Client: The target is an alpha-isopropylmalate synthase regulatory domain-containing protein from Thiotrichales, possibly a single domain of it: MVFVEKDQVLFREMPNPSQTKEALEDLFGANYNDDLIAKVQSCIERFLAKGRAIHISDLQDIVQDAMEMIDVTHSDILKVVSFKVTTGQDKIADAEVTVELNGQLYYASNRGVGPVDAIIQALCKACPSEIQYQLTDYKVQIRGQGADAVVYVEMKLIKGSQNSVGKAVSPDIIQASVEAFIDAYNIAHPA

The starting design is a 64-residue minibinder: MKFKMIVVEDGFTVYVAEDGILLYVEYPDGKKIEKEFPAPPESNEELLRDVLDVIAILREEERR

Predicted complex (target, then binder):
Amino acid sequence: MVFVEKDQVLFREMPNPSQTKEALEDLFGANYNDDLIAKVQSCIERFLAKGRAIHISDLQDIVQDAMEMIDVTHSDILKVVSFKVTTGQDKIADAEVTVELNGQLYYASNRGVGPVDAIIQALCKACPSEIQYQLTDYKVQIRGQGADAVVYVEMKLIKGSQNSVGKAVSPDIIQASVEAFIDAYNIAHPA
Amino acid sequence: MKFKMIVVEDGFTVYVAEDGILLYVEYPDGKKIEKEFPAPPESNEELLRDVLDVIAILREEERR
């Protein structure tokens, strides 16, 4: 007889940082710093916001991704307020985005050959023209199992001779792509 | 100068003053004009919709 391991639900509601730290220590036996806990908390919040409970296997993937994304301090000058993407069979995708940059709201929209292309072009347009960015690398990786897999996005932005790499993880590829762009932008613009 | 909102659409850039009433409109070719709403918007969502309507009207006038 072969036993099939069941992946247990760990969180159905947002844990506080202490609960997250305890779960990580109990499951993985390590002492985790506050920066890692904060990144793990952010990932958990995104999963729960999509109606997805956190299983033990999710936490393993989230911790690994958070460790890969733990990095030098960067600014939070660019934030996404909202976005909408519309696509369909045989249709050009449309995207609209509202961002907050240094407390200033910007709105832009754009079309693209696909939903990710549309939203990234809209983000580039929403950012001030005095800061010229070129997207040179876009990598997507599906991690985890089945319908509960997560999308990891890595995005490279180039400004002149400098570059920045933004990273994000989300169950939603569009959300992950937006967050990776924001991460890259904020890394390129220290406070 | 800080604006309440900046809208980029169809090659237009519209800078909404902090009162939500005065608009500085820049056309795709760089032409600049001012417009005013008759009253302040109730929300940022209403403001955005109203600004997009202004852009649509101005775009149609340029096609003539």

How does it sit?

Consultant: All the structures and binding effects we discuss are computed, not measured. The binder's first strand pairs with a target strand, making backbone hydrogen bonds from Ile6 to target Leu105 and Tyr107, and from Val8 to target Tyr107.

Among the binder's side chains, Met5 rests on target Leu105, while Val7 joins Leu48 and Leu52 of the first helix against target Tyr107. Ile6 meets target Gln104 and Tyr106, and Val8 meets target Lys125. At one end, binder Glu9 hydrogen-bonds to target Ser109. At the other, in a binder loop, Lys2 bonds to the backbone of target Gly103, and the Phe3 backbone bonds to target Gln104.

Client: In the first trial, is the binder substitution p.Ile6Val a gain or a loss, in your view?

Consultant: Seemingly neither; predicted binding is about the same. Valine keeps the backbone bonds and the contact with target Tyr106 but no longer reaches Gln104, while binder Asn44 picks up target Leu105. Isoleucine's extra carbon appears dispensable. The starting design remains the current lead.

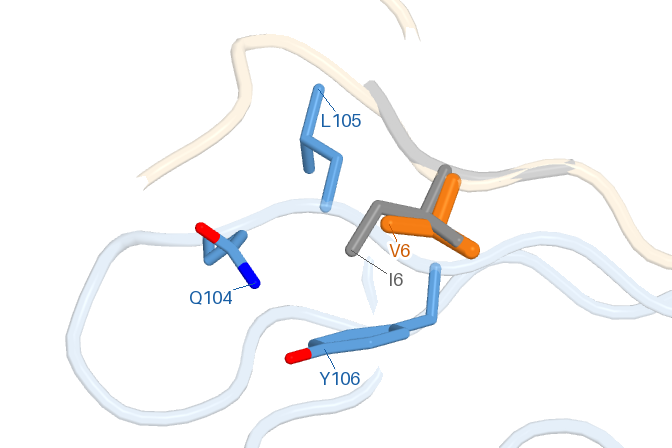
The p.Ile6Val substitution is shown with the old side chain gray, the new one orange, and target Gln104, Leu105 and Tyr106 blue. Only one of the repeated predictions is pictured each time, with dashes for its possible hydrogen bonds; the discussion ignores those that don't recur across predictions.

Client: Consider p.Glu9Leu/p.Leu48Phe. Does it raise, lower or preserve binding?

Consultant: It lowers predicted binding sharply. The variant has no reliable placement, so its contacts are unknown. Leucine cannot reproduce the glutamate's hydrogen bond to target Ser109, and phenylalanine may crowd target Tyr107, but either substitution could be responsible.

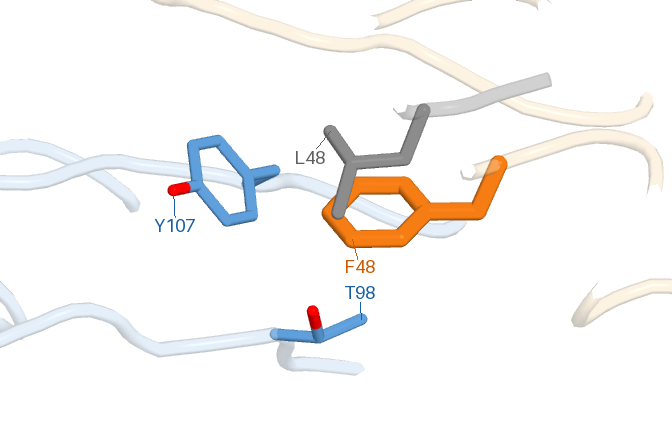
The p.Leu48Phe substitution is shown with target Thr98 and Tyr107.

Client: Is binding lost with p.Val8Glu?

Consultant: Yes, it is predicted to decline. A glutamate near target Lys125 might look like a salt bridge in waiting, but no dependable bound arrangement emerges. Possibly valine's nonpolar contact with that lysine and its preference for strands are worth more than the charge.

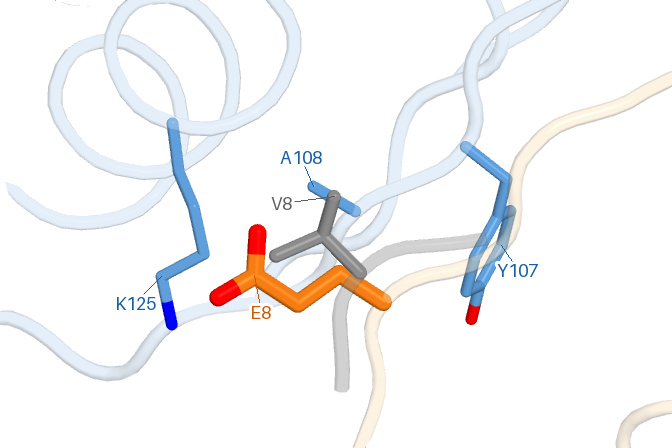
The p.Val8Glu substitution is shown with target Tyr107, Ala108 and Lys125.

Client: Would p.Lys4Arg/p.Phe37Leu be a gain or a loss?

Consultant: A predicted gain, and this becomes the current lead. Binder position 4, on the first strand, only grazes target Gln104 and Leu105 as either lysine or arginine. Position 37, in a loop, has no lasting target contact before or after. The contacts don't explain the gain, and neither substitution can take the credit alone.

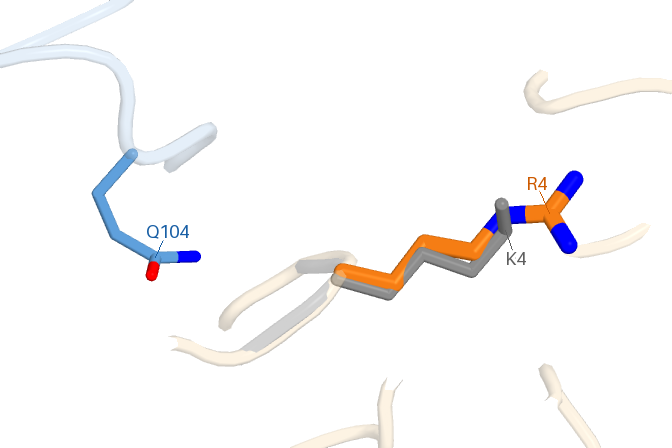
The p.Lys4Arg substitution is shown with target Gln104.

Client: On top of those, would you call p.Ile6Ser a gain or a loss?

Consultant: Seemingly a gain in modelled binding, and it is carried forward. Serine keeps the strand pairing and touches target Tyr106, but gives up Gln104. Binder Phe3 now settles against target Gln104 and Tyr106, and binder Arg4 forms a backbone bond with target Leu105. A small polar residue may let this end of the strand lie closer.

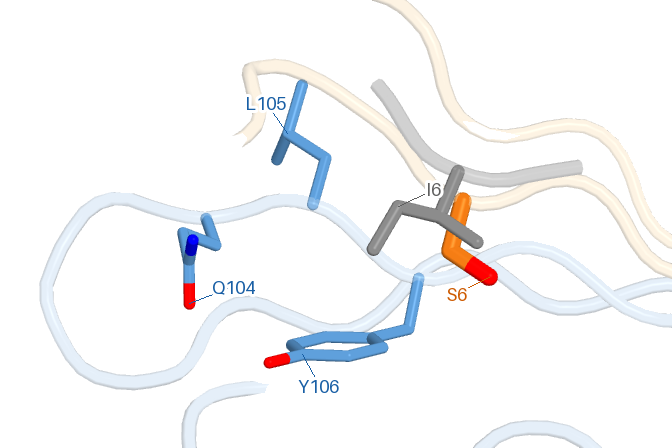
The p.Ile6Ser substitution is shown with target Gln104, Leu105 and Tyr106.

Client: Take p.Arg4Gly/p.Glu9His. Does binding rise, fall or hold?

Consultant: It falls a long way in the prediction. Gly4 loses the backbone bond to target Leu105, although His9 still bonds to target Ser109 and binder Val8 gains a backbone bond there. Glycine's flexibility may loosen the strand, or the glutamate's charge may matter; this trial cannot separate them.

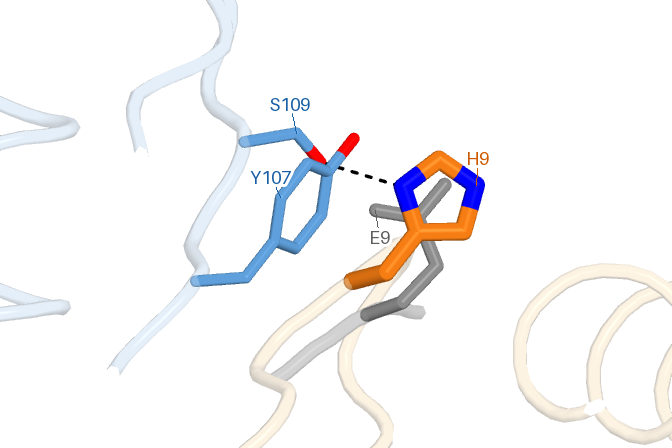
The p.Glu9His substitution is shown with target Tyr107 and Ser109.

Client: Is binding lost with p.Ser6Ala?

Consultant: Yes, computed binding declines, so serine stays. Alanine makes the same backbone bonds to target Leu105 and Tyr107 and still touches Tyr106, leaving no explanation in the contacts. Since it lacks only the hydroxyl, I infer that smallness alone is not enough and polarity may help here.

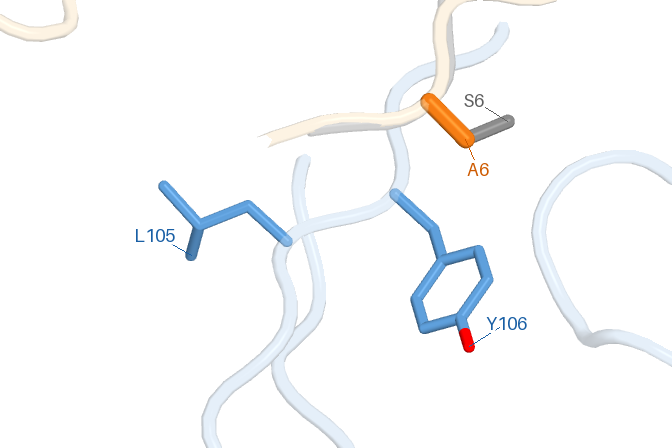
The p.Ser6Ala substitution is shown with target Leu105 and Tyr106.

Client: Would p.Phe3Tyr/p.Ser6Ala be a gain or a loss?

Consultant: A large predicted loss. Ala6 retains serine's contacts, but Tyr3 keeps only its backbone bond to target Gln104, losing the packing against Gln104 and Tyr106. Binder Arg4 also loses its bond to target Leu105, while binder Lys2 comes to touch Gln104. Alanine alone costs less, so tyrosine probably adds to the damage, perhaps because its hydroxyl fits poorly.

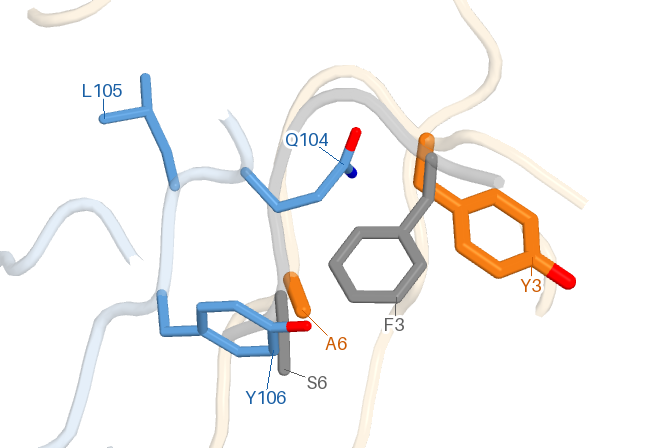
The p.Phe3Tyr/p.Ser6Ala substitutions are shown with target Gln104, Leu105 and Tyr106.

Client: What is your view of p.Phe3Ile/p.Asn44Asp, gain or loss?

Consultant: Seemingly a loss, and a heavy one as modelled. Ile3 holds the backbone bond to target Gln104 but doesn't replace the ring's packing against Gln104 and Tyr106. In the binder helix, Asp44 touches target Leu105 as asparagine does, though it puts a charge beside a nonpolar side chain. Both could contribute.

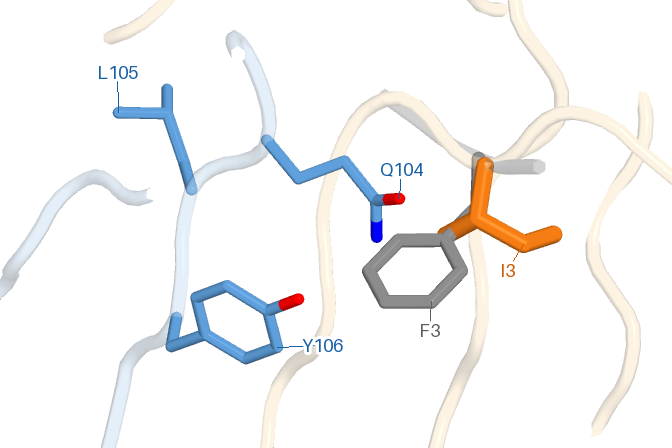
The p.Phe3Ile substitution is shown with target Gln104, Leu105 and Tyr106.

Client: Consider p.Phe3Arg alone. Does it raise, lower or preserve binding?

Consultant: It lowers expected binding. Arginine merely brushes target Gln104, with neither the backbone bond nor the ring's packing, and binder Val8 loses touch with target Lys125. Like tyrosine and isoleucine, it fails to settle on target Tyr106, which suggests that this spot suits a flat, nonpolar ring.

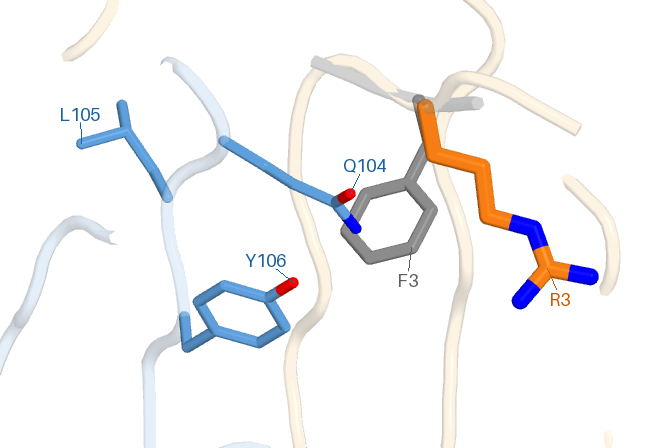
The p.Phe3Arg substitution is shown with target Gln104, Leu105 and Tyr106.

Client: Is binding lost with p.Glu9Asp/p.Leu52Trp?

Consultant: Yes, predicted binding drops steeply, and the binder cannot be placed with confidence. Aspartate keeps the charge but may be too short to reach target Ser109, while tryptophan may be too bulky for leucine's place against target Tyr107. Neither idea is tested separately here.

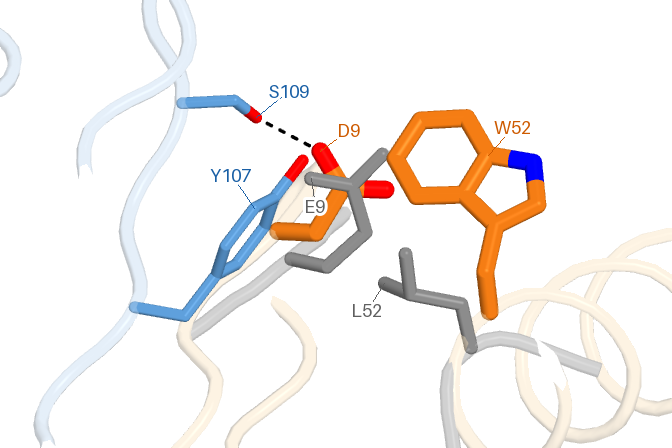
The p.Glu9Asp/p.Leu52Trp substitutions are shown with target Tyr107 and Ser109.

Client: Would p.Leu52Ala be a gain or a loss?

Consultant: A large computed loss, with no trustworthy bound structure. Leu52 reaches from the binder helix to the ring of target Tyr107. Alanine suits helices well, so the likelier problem is that its methyl group leaves that nonpolar contact unfilled.

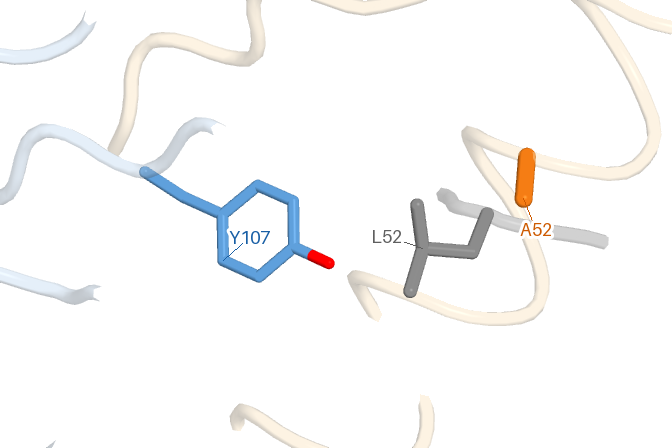
The p.Leu52Ala substitution is shown with target Tyr107.

Client: And how do you judge p.Leu52Asp?

Consultant: Seemingly another severe loss in predicted binding, again without a settled position on the target. Aspartate would put a charge where leucine covers target Tyr107, and it is a poor helix former. Together with alanine, it suggests that this position needs a sizeable hydrophobic side chain.

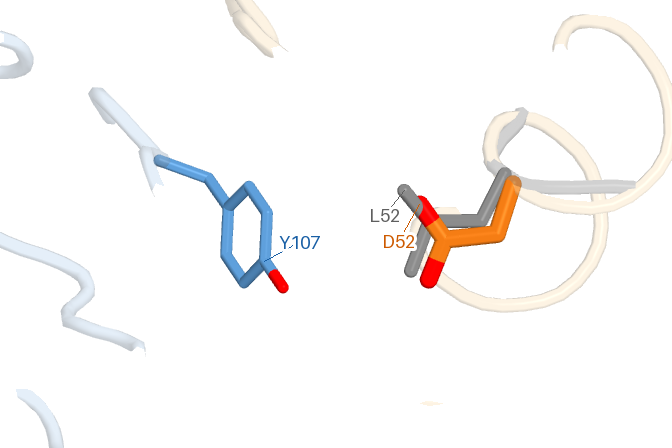
The p.Leu52Asp variant is laid onto the earlier design's pose, beside target Tyr107.

Client: Consider p.Met5Val. Does binding go up, go down or stay level?

Consultant: It goes far down in the prediction, and how the variant would dock is uncertain. Valine generally favors strands, but it is short and branches close to the backbone. Methionine's long, flexible chain may be what allows a good fit against target Leu105.

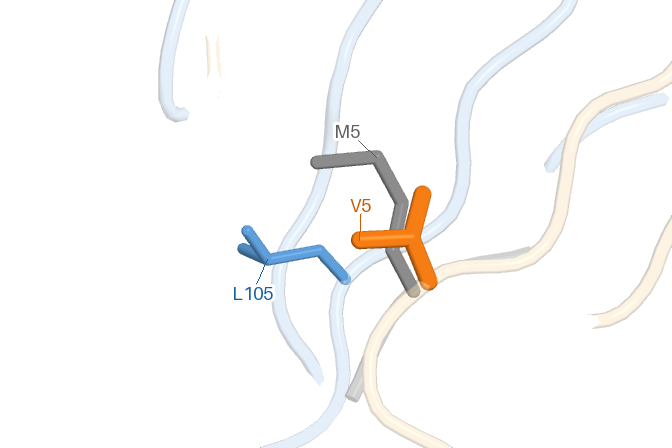
The p.Met5Val substitution is shown with target Leu105.

Client: Is binding lost with p.Ser6Arg?

Consultant: No, it is predicted to improve, and this variant becomes the current lead. Arginine preserves the backbone bonds to target Leu105 and Tyr107 and the contact with Tyr106. It also hydrogen-bonds to the backbone of target Ala126 and Cys127, where a helix gives way to a loop. Helix ends often expose carbonyl oxygens that suit arginine's long, positively charged side chain, so these added bonds plausibly explain the gain.

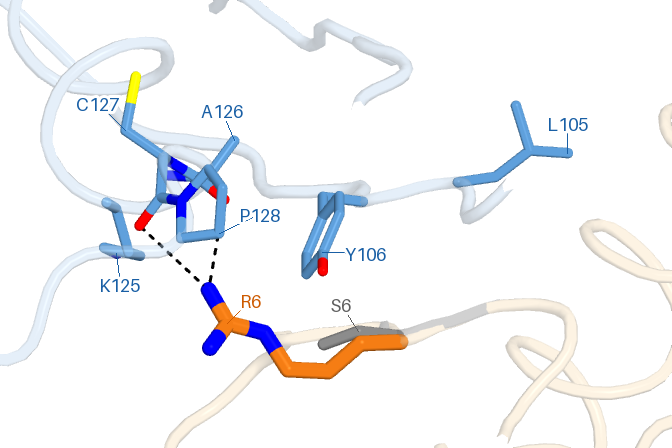
The p.Ser6Arg substitution is shown with target Leu105, Tyr106 and Lys125 through Pro128.

Client: Would p.Arg6Ile/p.Val7Lys be a gain or a loss?

Consultant: A major loss as modelled, and the binder shifts. Ile6 now lies against target Tyr107 without arginine's hydrogen bonds. Lys7 gives up valine's packing on that tyrosine, instead pairing with the backbone of target Tyr107 and Ser109 and touching Lys125. Binder Met5 moves from target Leu105 to Tyr106, and binder Phe3 leaves target Gln104. The strand seems to slip out of register. Since isoleucine supports the original pairing in the starting design, I suspect the lysine, though it is not isolated.

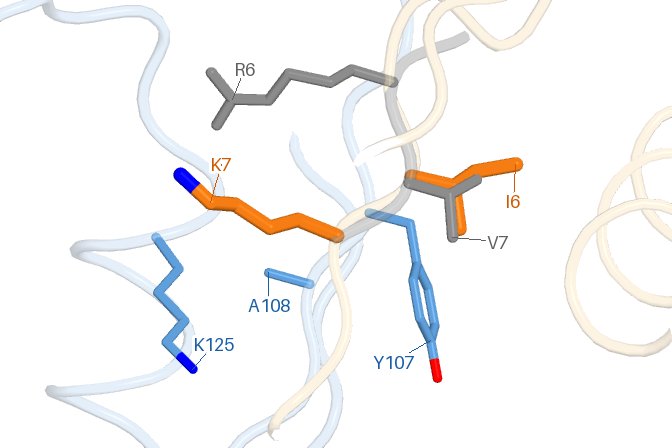
The p.Arg6Ile/p.Val7Lys substitutions are shown with target Tyr107, Ala108 and Lys125, the old binder laid onto the new pose.

Client: Do you see p.Met5Ile/p.Leu48Tyr as a gain or a loss?

Consultant: Seemingly a loss, predicted to be large. Ile5 touches target Tyr107 as well as Leu105, Tyr48 stays against target Tyr107, and binder Arg49 gains a salt bridge to target Glu96. Those contacts don't account for the result. Branching at position 5 or bulk at 48 might strain the fit.

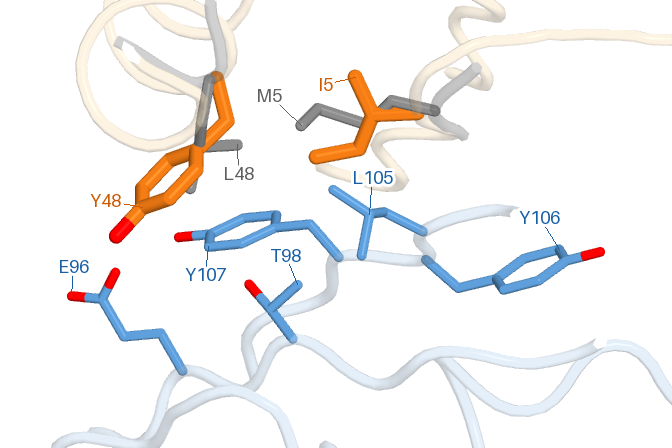
The p.Met5Ile/p.Leu48Tyr substitutions are shown with target Glu96, Thr98 and Leu105 through Tyr107.

Client: Consider p.Leu48Trp. Does it raise, lower or preserve binding?

Consultant: It greatly lowers predicted binding. Tryptophan still meets target Tyr107, so no missing contact explains the drop. Every variant with an aromatic residue at binder position 48 fares badly, although only this trial isolates the change. I infer that the space suits leucine better than a broad, rigid ring.

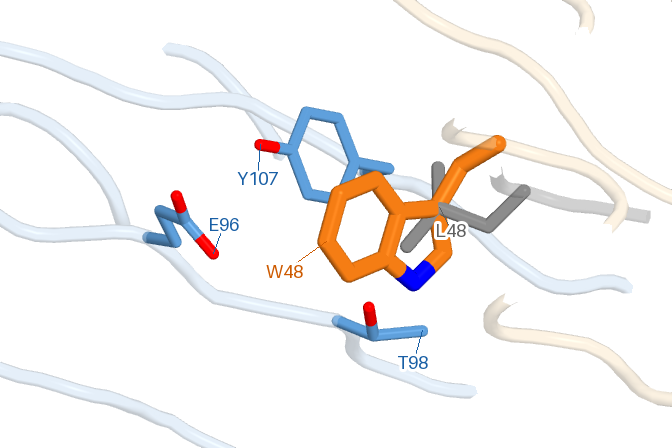
The p.Leu48Trp substitution is shown with target Glu96, Thr98 and Tyr107.

Client: Which design is best overall?

Consultant: The one carrying p.Lys4Arg/p.Ile6Arg/p.Phe37Leu relative to the start. Its predicted binding is far better than the starting design's, and its interface is modelled with confidence.

Its sequence is: MKFRMRVVEDGFTVYVAEDGILLYVEYPDGKKIEKELPAPPESNEELLRDVLDVIAILREEERR

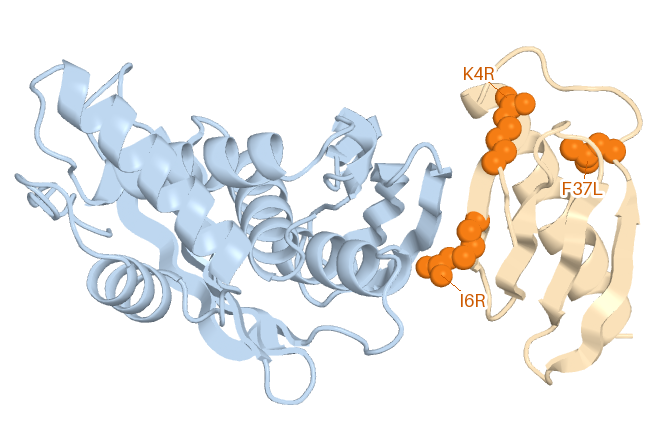
The whole final complex is shown with the target pale blue, the binder pale orange, and side chains that differ from the start as orange spheres.

Client: So what does this target want from a binder?

Consultant: The predictions favor a strand whose positions 4, 6 and 8 pair with the backbone of target Leu105 and Tyr107. Around that pairing they favor nonpolar side chains of fitting size: binder Phe3 against target Gln104 and Tyr106, Met5 against target Leu105, Val8 against target Lys125, and Val7, Leu48 and Leu52 around target Tyr107.

Binder position 6 does best with a polar side chain, especially an arginine reaching the backbone of target Ala126 and Cys127. Binder Glu9, bonded to target Ser109, is worth retaining, as are Arg4, Leu37 and Asn44, though the evidence for these and for Val7 comes only from paired substitutions.

On the binder, the predictions argue against replacing Phe3, shortening Met5, putting glutamate at 8, enlarging Leu48 to an aromatic, or making position 52 small or acidic. Less certainly, they also disfavor glycine at 4, lysine at 7 and tryptophan at 52.